# Side-chain edits in a minibinder against a lactoylglutathione lyase relative

The binder covered a surface formed mostly by loops, and rich in aromatic and other nonpolar side chains, on a putative actinomycete enzyme related to lactoylglutathione lyase.

Target sequence: MITGVAKVVVPVDDQERAKQFWTGAIGFNVVMDEVHGDERWIEVEAPDRSVVLVLSRRPSDEPRRQVPAALPHSNVFLTCEDIEQTYAELTGRGVRFPTPPAEMHFGMWSMFEDWEGTRFALGQWGSPSA

Starting binder sequence: SETRAERNQRLAIRFQRYLRAFLLEQERRAREEGPAGAPTKREQAEEFAREFYAFLSARGLAGDFTEESALRDVKKVLGVPQ

Predicted structure:
Amino acid sequence: MITGVAKVVVPVDDQERAKQFWTGAIGFNVVMDEVHGDERWIEVEAPDRSVVLVLSRRPSDEPRRQVPAALPHSNVFLTCEDIEQTYAELTGRGVRFPTPPAEMHFGMWSMFEDWEGTRFALGQWGSPSA
Amino acid sequence: SETRAERNQRLAIRFQRYLRAFLLEQERRAREEGPAGAPTKREQAEEFAREFYAFLSARGLAGDFTEESALRDVKKVLGVPQ
Repeated sequence: MITGVAKVVVPVDDQERAKQFWTGAIGFNVVMDEVHGDERWIEVEAPDRSVVLVLSRRPSDEPRRQVPAALPHSNVFLTCEDIEQTYAELTGRGVRFPTPPAEMHFGMWSMFEDWEGTRFALGQWGSPSA
Repeated sequence: SETRAERNQRLAIRFQRYLRAFLLEQERRAREEGPAGAPTKREQAEEFAREFYAFLSARGLAGDFTEESALRDVKKVLGVPQ
């Protein structure tokens, strides 16, 4: 029987920059960073321990995925309890938001980007300020 | 039963994925047919809202989401004035 999702692989062009972004700016925790020959293995974990991301080096011959500018690249949909506070914190740490928090029918929605311009959805999906 | 947060997340995911497919198709048409007669962003927003609402309605997934809601939301994403 399947019991869960072990890890999500996130391809990146620079593993050290990825580690610094996900931990220093976004607030995930390093759970592994090891070197085995010419391979570097990095895992970062969400603060609520719901997911582990493997920051995997993207092969140099892999085509960069084209995604319309209004939409995120990532299939990982992130959540927060207070999007306006989170927006202030992340922008204060230098994170760019191509889409600042906006009120949609389905809640508050935003999009931030990493150092290489990969865009991630961040939302507040429940009722605001319960 | 489905919580409000779960419903919102599912709708947001459907919205994003349908819009992605829609915009990629618009780009393909523009490349193959050239710029003459290409829809404006406002026309794209209207076409998307109609098609996405029809997609949801045909599957019983719309709930209180309407074509007007879809239009309002997609205009924000595409940078089209309300």

Helix 1 of the 82-residue binder lay along target W125, F106, F77, L71 and P68, while a loop and helix 3 met target E103 through H105. All structures, and every gain, loss or lack of change described here, were computed rather than measured. Edits were always made in the binder, on the best design so far, initially the starting sequence.

## Helix 1 and the target's nonpolar surface

R4K + F15E ranked far worse than the start and could not be placed reliably on the target. Binder R4 had only grazed the surface, whereas F15 had rested against target M104 and F106. Putting a carboxylate beside those nonpolar residues was the likelier cause.

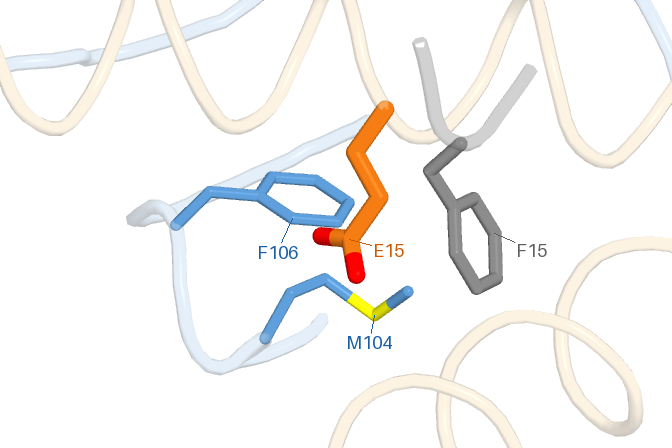
F15E, laid onto the earlier design's pose, beside target M104 and F106, with the old side chain gray, the new one orange and target residues blue. Dashes in these pictures mark polar contacts in a single prediction; the text follows the consensus of the predictions, so the two can differ.

Q16M + R17S + R20Y was predicted to bind better and became the best design so far. Binder R20 had sat near target R65, a like charge. Tyrosine instead hydrogen-bonded to that arginine and lay against target P68 and L71. Binder M16 kept the contact with target F77 and exchanged P72 for W109, while position 17 made no lasting contact. Relief of repulsion and better nonpolar packing may both have contributed.

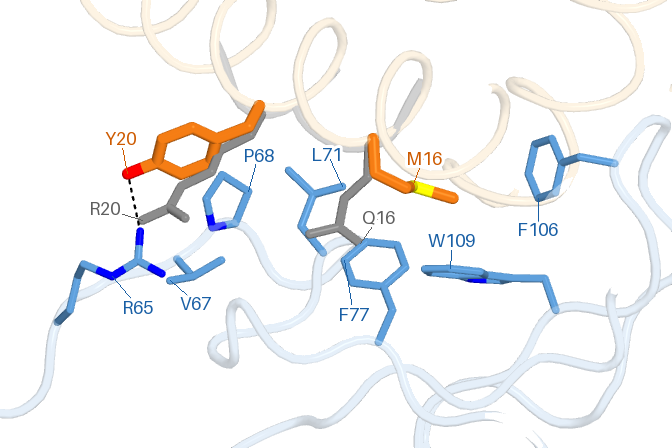
R20Y and Q16M with target R65, P68, L71, F77 and W109.

R4E + A12R + K76L came out far behind in the prediction. Binder R12 placed a long, charged side chain against target F106 and W125, L76 lacked the lysine's hydrogen bond to the target E103 backbone, and E4 lost target P128. The pose shifted and binder A5 and N8 left target W125, possibly because arginine crowded that site.

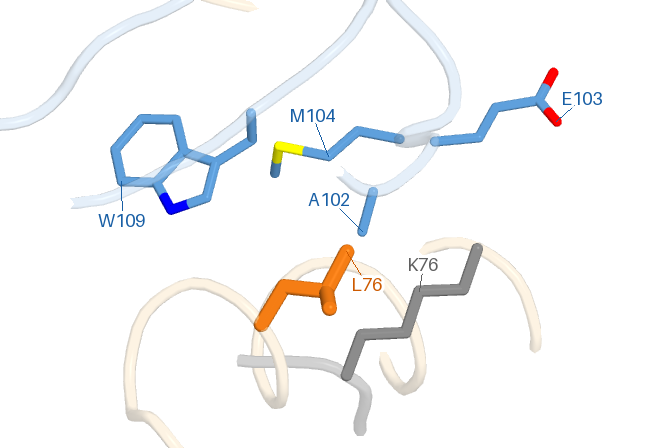
K76L beside target A102, E103 and M104.

N8R + I13V + M16L ranked worse. Binder R8 kept the hydrogen bond to the target W125 backbone and added another to that of F106, while V13 and L16 retained their predecessors' partners. Binder Y20 lost target P68 and R4 lost P128, but the contacts offered no clear explanation.

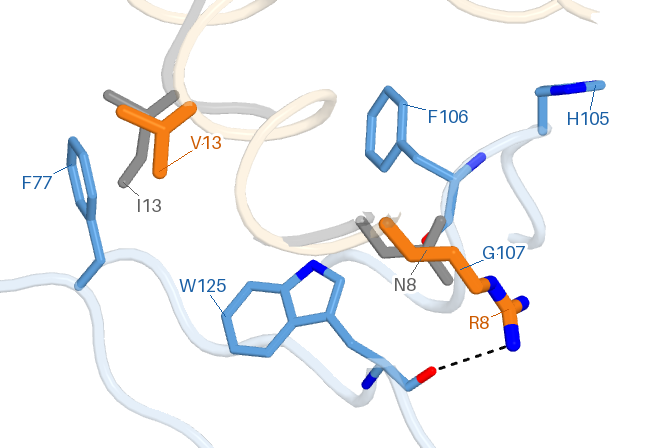
N8R and I13V with target F77, F106 and W125.

## The surface around target H105, F106 and W125

A12E + D73N + L78T was expected to hurt greatly, and no dependable pose emerged. Binder A12 had sat against target F106 and W125, probably a poor setting for a charge. Binder D73 had hydrogen-bonded to the target H105 backbone, which a neutral amide might do more weakly. Binder L78 had been peripheral.

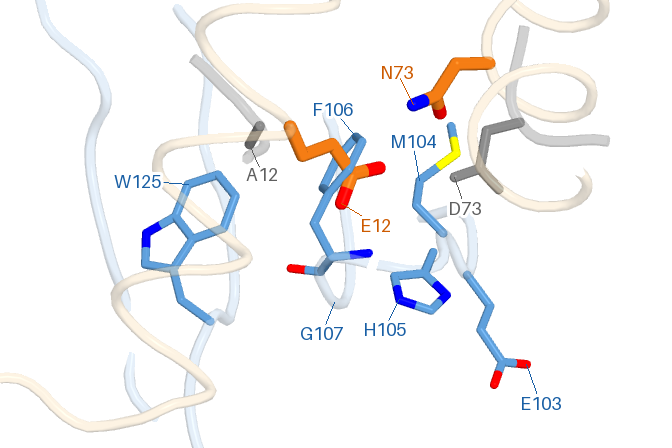
D73N and A12E, laid onto the earlier design's pose, with target H105, F106 and W125.

With N8Y + D64E + R72L, the design was predicted to bind worse. Binder Y8 reached target G126 and S127 but gave up W125 and its backbone hydrogen bond, and E64 lost the aspartate's bond to target H105. New contacts with that histidine from binder L72 and D73 apparently did not compensate.

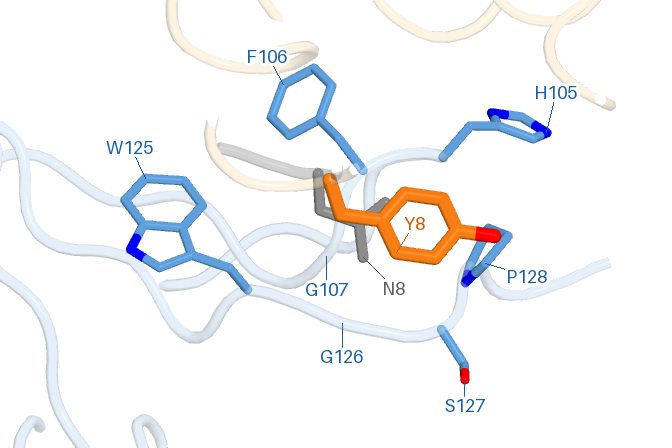
N8Y among target F106, W125, G126 and S127.

N8P + F15W ranked far worse. Proline could not reproduce the asparagine's hydrogen bond to target W125, and it tends to distort helices. Binder W15 kept target F106 and reached W109, but binder A5 came away from target W125, suggesting a less well seated helix.

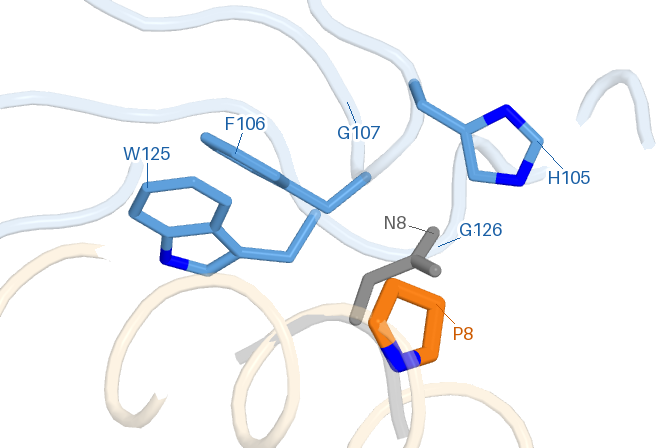
N8P near target F106, W125 and G126.

I13R + D64N + L78Y fell far behind in the prediction, with no trustworthy placement. The edits put a charge where binder I13 had met target F77, neutralized the aspartate bonded to target H105, and added a ring near target A70. Any of them could have been responsible.

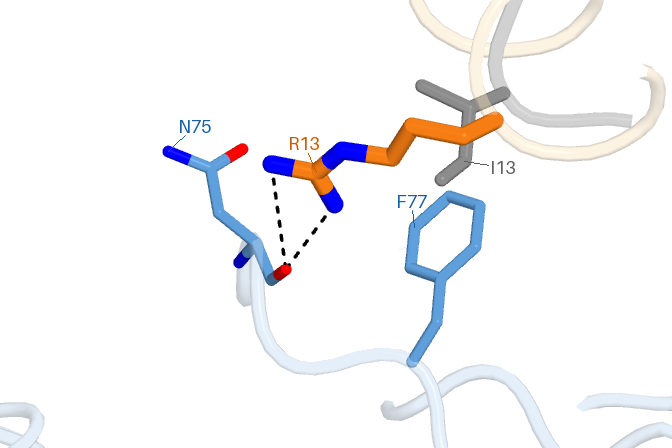
I13R beside target N75 and F77.

A5I + F65M was expected to hurt. Binder position 5 still touched target W125, and position 65 still touched target H105, so the unchanged partners left the decline unexplained.

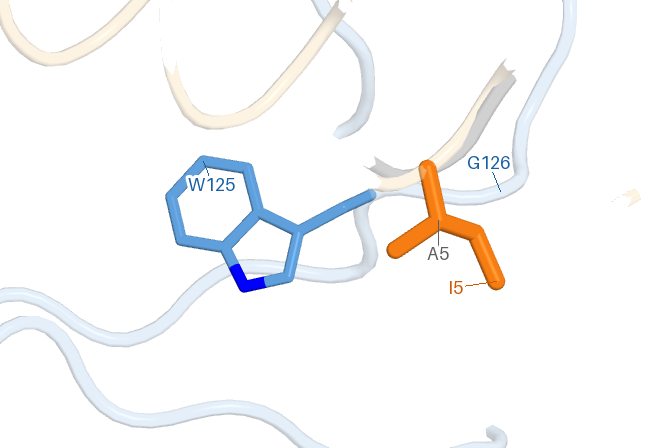
A5I next to target W125 and G126.

L11M + A12Q ranked worse. Binder M11 stayed on target F106, while Q12 added a contact with target W109 and a hydrogen bond to W125. Burying a larger, polar side chain among aromatic rings may have cost more than the bond returned.

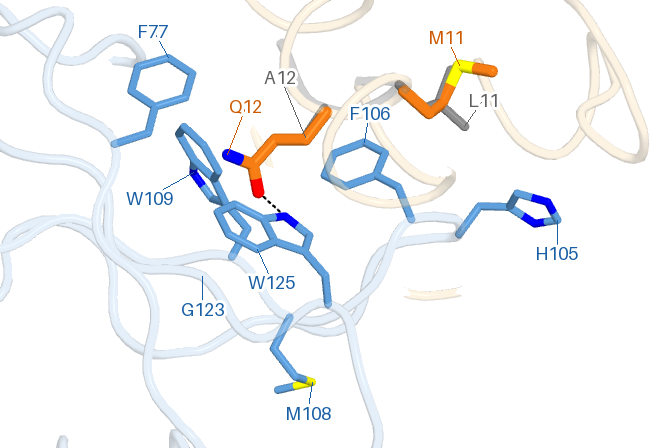
A12Q and L11M with target F106, W109 and W125.

A12L + E27D + F65M was predicted to bind far worse. Binder L12 extended to target F77 and W109, but binder A5 lost target W125 and I13 lost F77. Position 27 remained free of the target, and M65 kept target H105. Since leucine is nonpolar, the pattern suggested that size mattered at position 12.

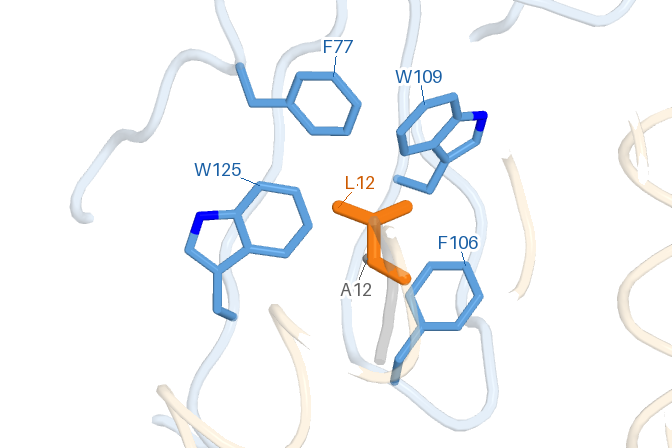
A12L among target F77, F106, W109 and W125.

## Target M104 and H105, and the L71 patch

F65L + K76T came out ahead in the prediction and was carried forward as the best design so far. Binder L65 stayed on target H105, and T76 kept target M104 without the lysine's bond to the E103 backbone. Binder F15 gained target H105 and M16 gained L71, while D64 lost its bond to H105 and L11 left F106. The smaller side chains may have let the binder settle differently, although neither edit was tested alone.

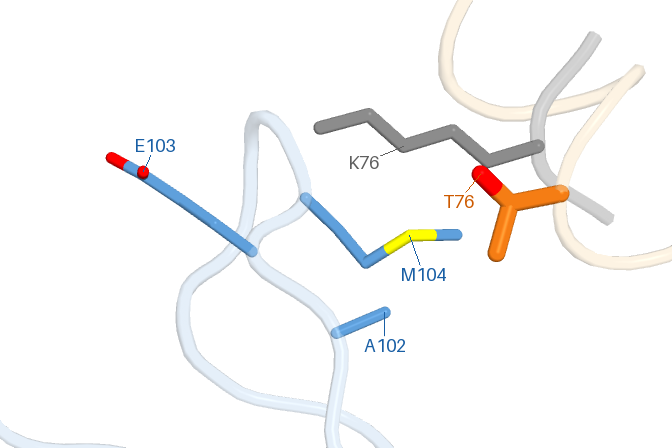
K76T beside target A102, E103 and M104.

M16F + Q82N ranked worse. Binder F16 retained target L71 and W109 and added F106, while position 82 stayed clear of the interface. Together with the earlier leucine design, this suggested that flexible, unbranched methionine fitted the site better than bulkier shapes.

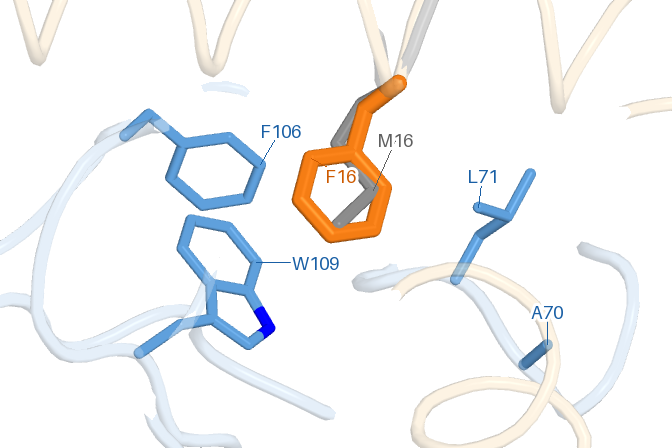
M16F with target L71, F106 and W109.

F15L + L23F was expected to hurt substantially. Binder F15 had lain against target H105 and F106, but leucine only brushed M104 and F106. Binder F23 added target L71 to its P68 contact, while M16 lost L71 and D73 lost a hydrogen bond to H105. Removal of the ring at position 15 plausibly contributed.

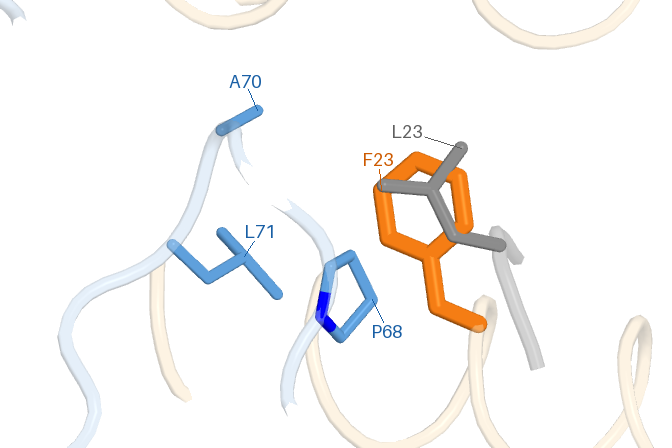
L23F near target P68, A70 and L71.

N8V + Y20V ranked far worse and left the binding pose uncertain. Valine could neither replace binder N8's hydrogen bond to target W125 nor be expected to span target P68 and L71 as Y20 had. Its low helix propensity may have added to the cost.

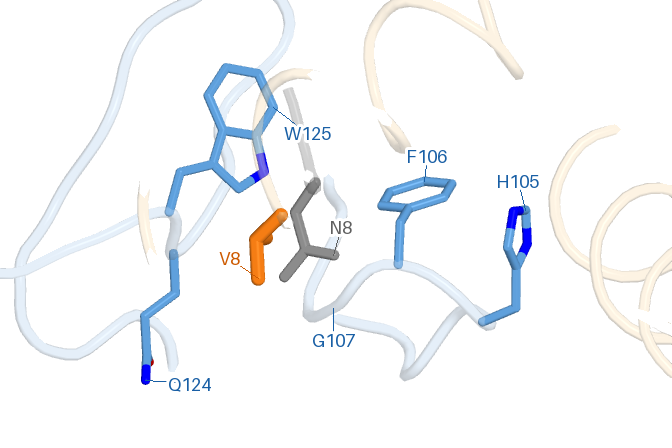
N8V beside target F106 and W125.

For L65I + D73G, the prediction was much worse binding. Binder I65 still met target H105, but G73 lost the aspartate's hydrogen bonds to that histidine and its backbone, and scarcely reached target M104. Glycine probably removed a polar anchor and may also have loosened helix 3.

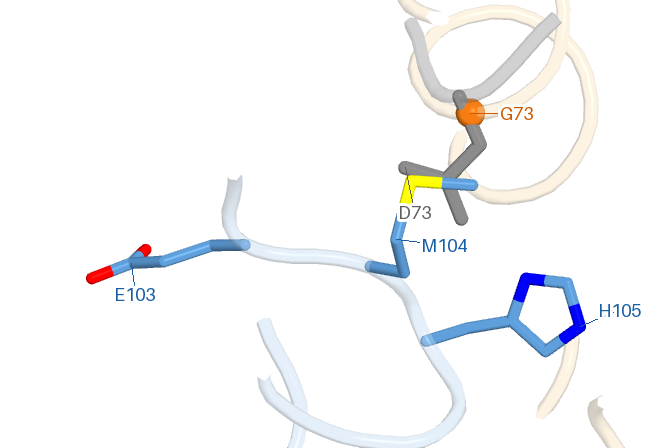
D73G next to target E103, M104 and H105.

## Helix 1 from target L71 to W125

F15Y + L19I + R72H came out far behind in the prediction and yielded no reliable complex. The edits added a hydroxyl to the ring facing target H105 and F106, moved the branch of the side chain on target L71, and replaced a marginal arginine. There may have been no room for the hydroxyl, but its effect was not isolated.

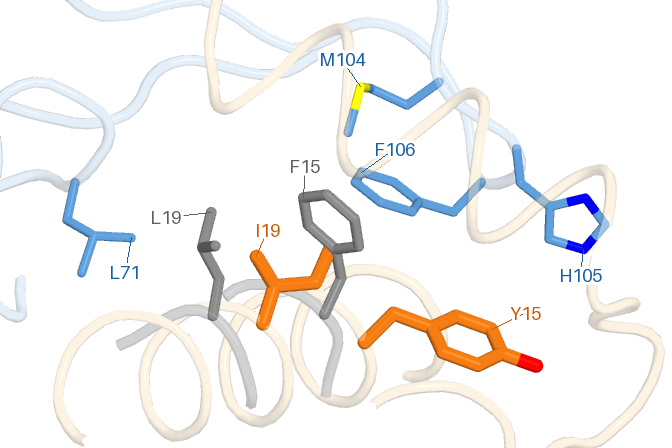
F15Y and L19I with target L71, H105 and F106.

R4H + A5Q + I13L was predicted to bind worse. Binder H4 kept target G126, Q5 added G126 to its W125 contact, and L13 remained on target F77. The contacts did not account for the result, though both larger residues tried at position 5 had appeared in designs that fell behind.

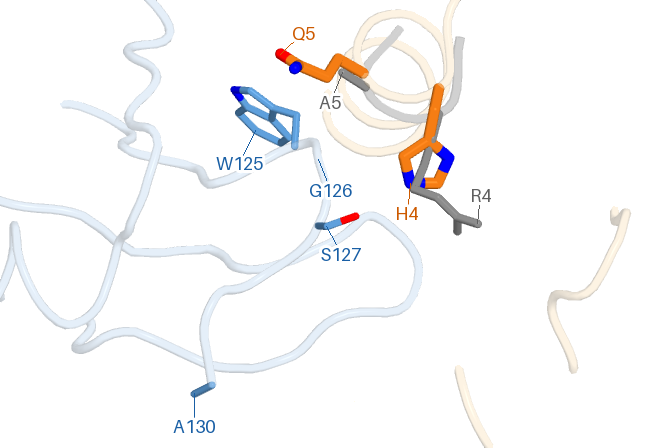
R4H and A5Q near target W125, G126 and S127.

A12Q + L78I ranked far worse. Binder Q12 again hydrogen-bonded to target W125, and I78 made firmer contact with target A70. However, binder R4 lost target G126, A5 lost W125 and F15 lost H105, consistent with a larger residue at position 12 displacing the helix.

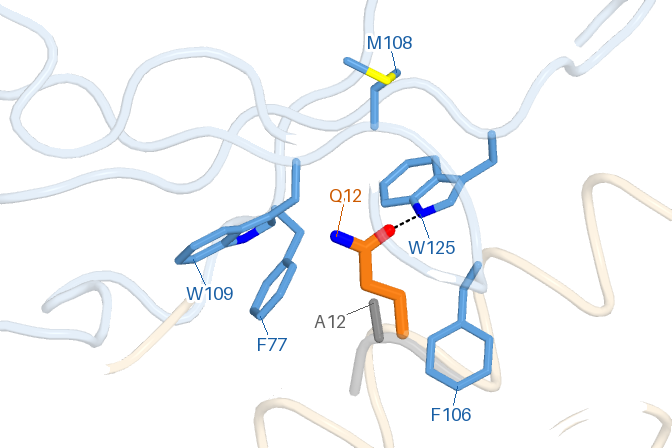
A12Q among target F77, F106, W109 and W125.

## The overall best design

The best design carried Q16M + R17S + R20Y + F65L + K76T. It ranked far better than the start, and its interface was predicted with confidence.

Final binder sequence: SETRAERNQRLAIRFMSYLYAFLLEQERRAREEGPAGAPTKREQAEEFAREFYAFLSARGLAGDLTEESALRDVKTVLGVPQ

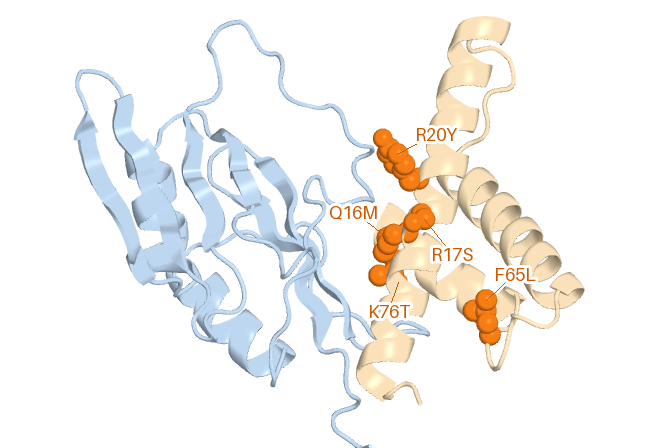
The final complex, with the target pale blue, the binder pale orange and side chains that differ from the start as orange spheres.

## What the target asks of a binder

Because edits came in groups, preferences at single positions remained inferences. Against target F106, W109 and W125, the predictions favored a close-lying helix with alanine at binder positions 5 and 12, and asparagine at 8 bonded to the W125 backbone. They also favored phenylalanine at 15 against target H105 and F106, and isoleucine at 13 on target F77.

Around target P68 and L71, the preferred binder residues were flexible M16, nonpolar L19 and L23, and uncharged, aromatic Y20, whose hydrogen bond to target R65 did not persist in the final model. At target M104 and H105, the predictions favored binder D73 for hydrogen bonding, supported by L65 and the small T76.

The predictions argued against enlarging binder position 12, replacing N8, F15 or D73, and placing charges against the target's aromatic rings or a positive charge near its R65. Extra contacts from a larger side chain were not enough, and often came with the loss of a neighbor's.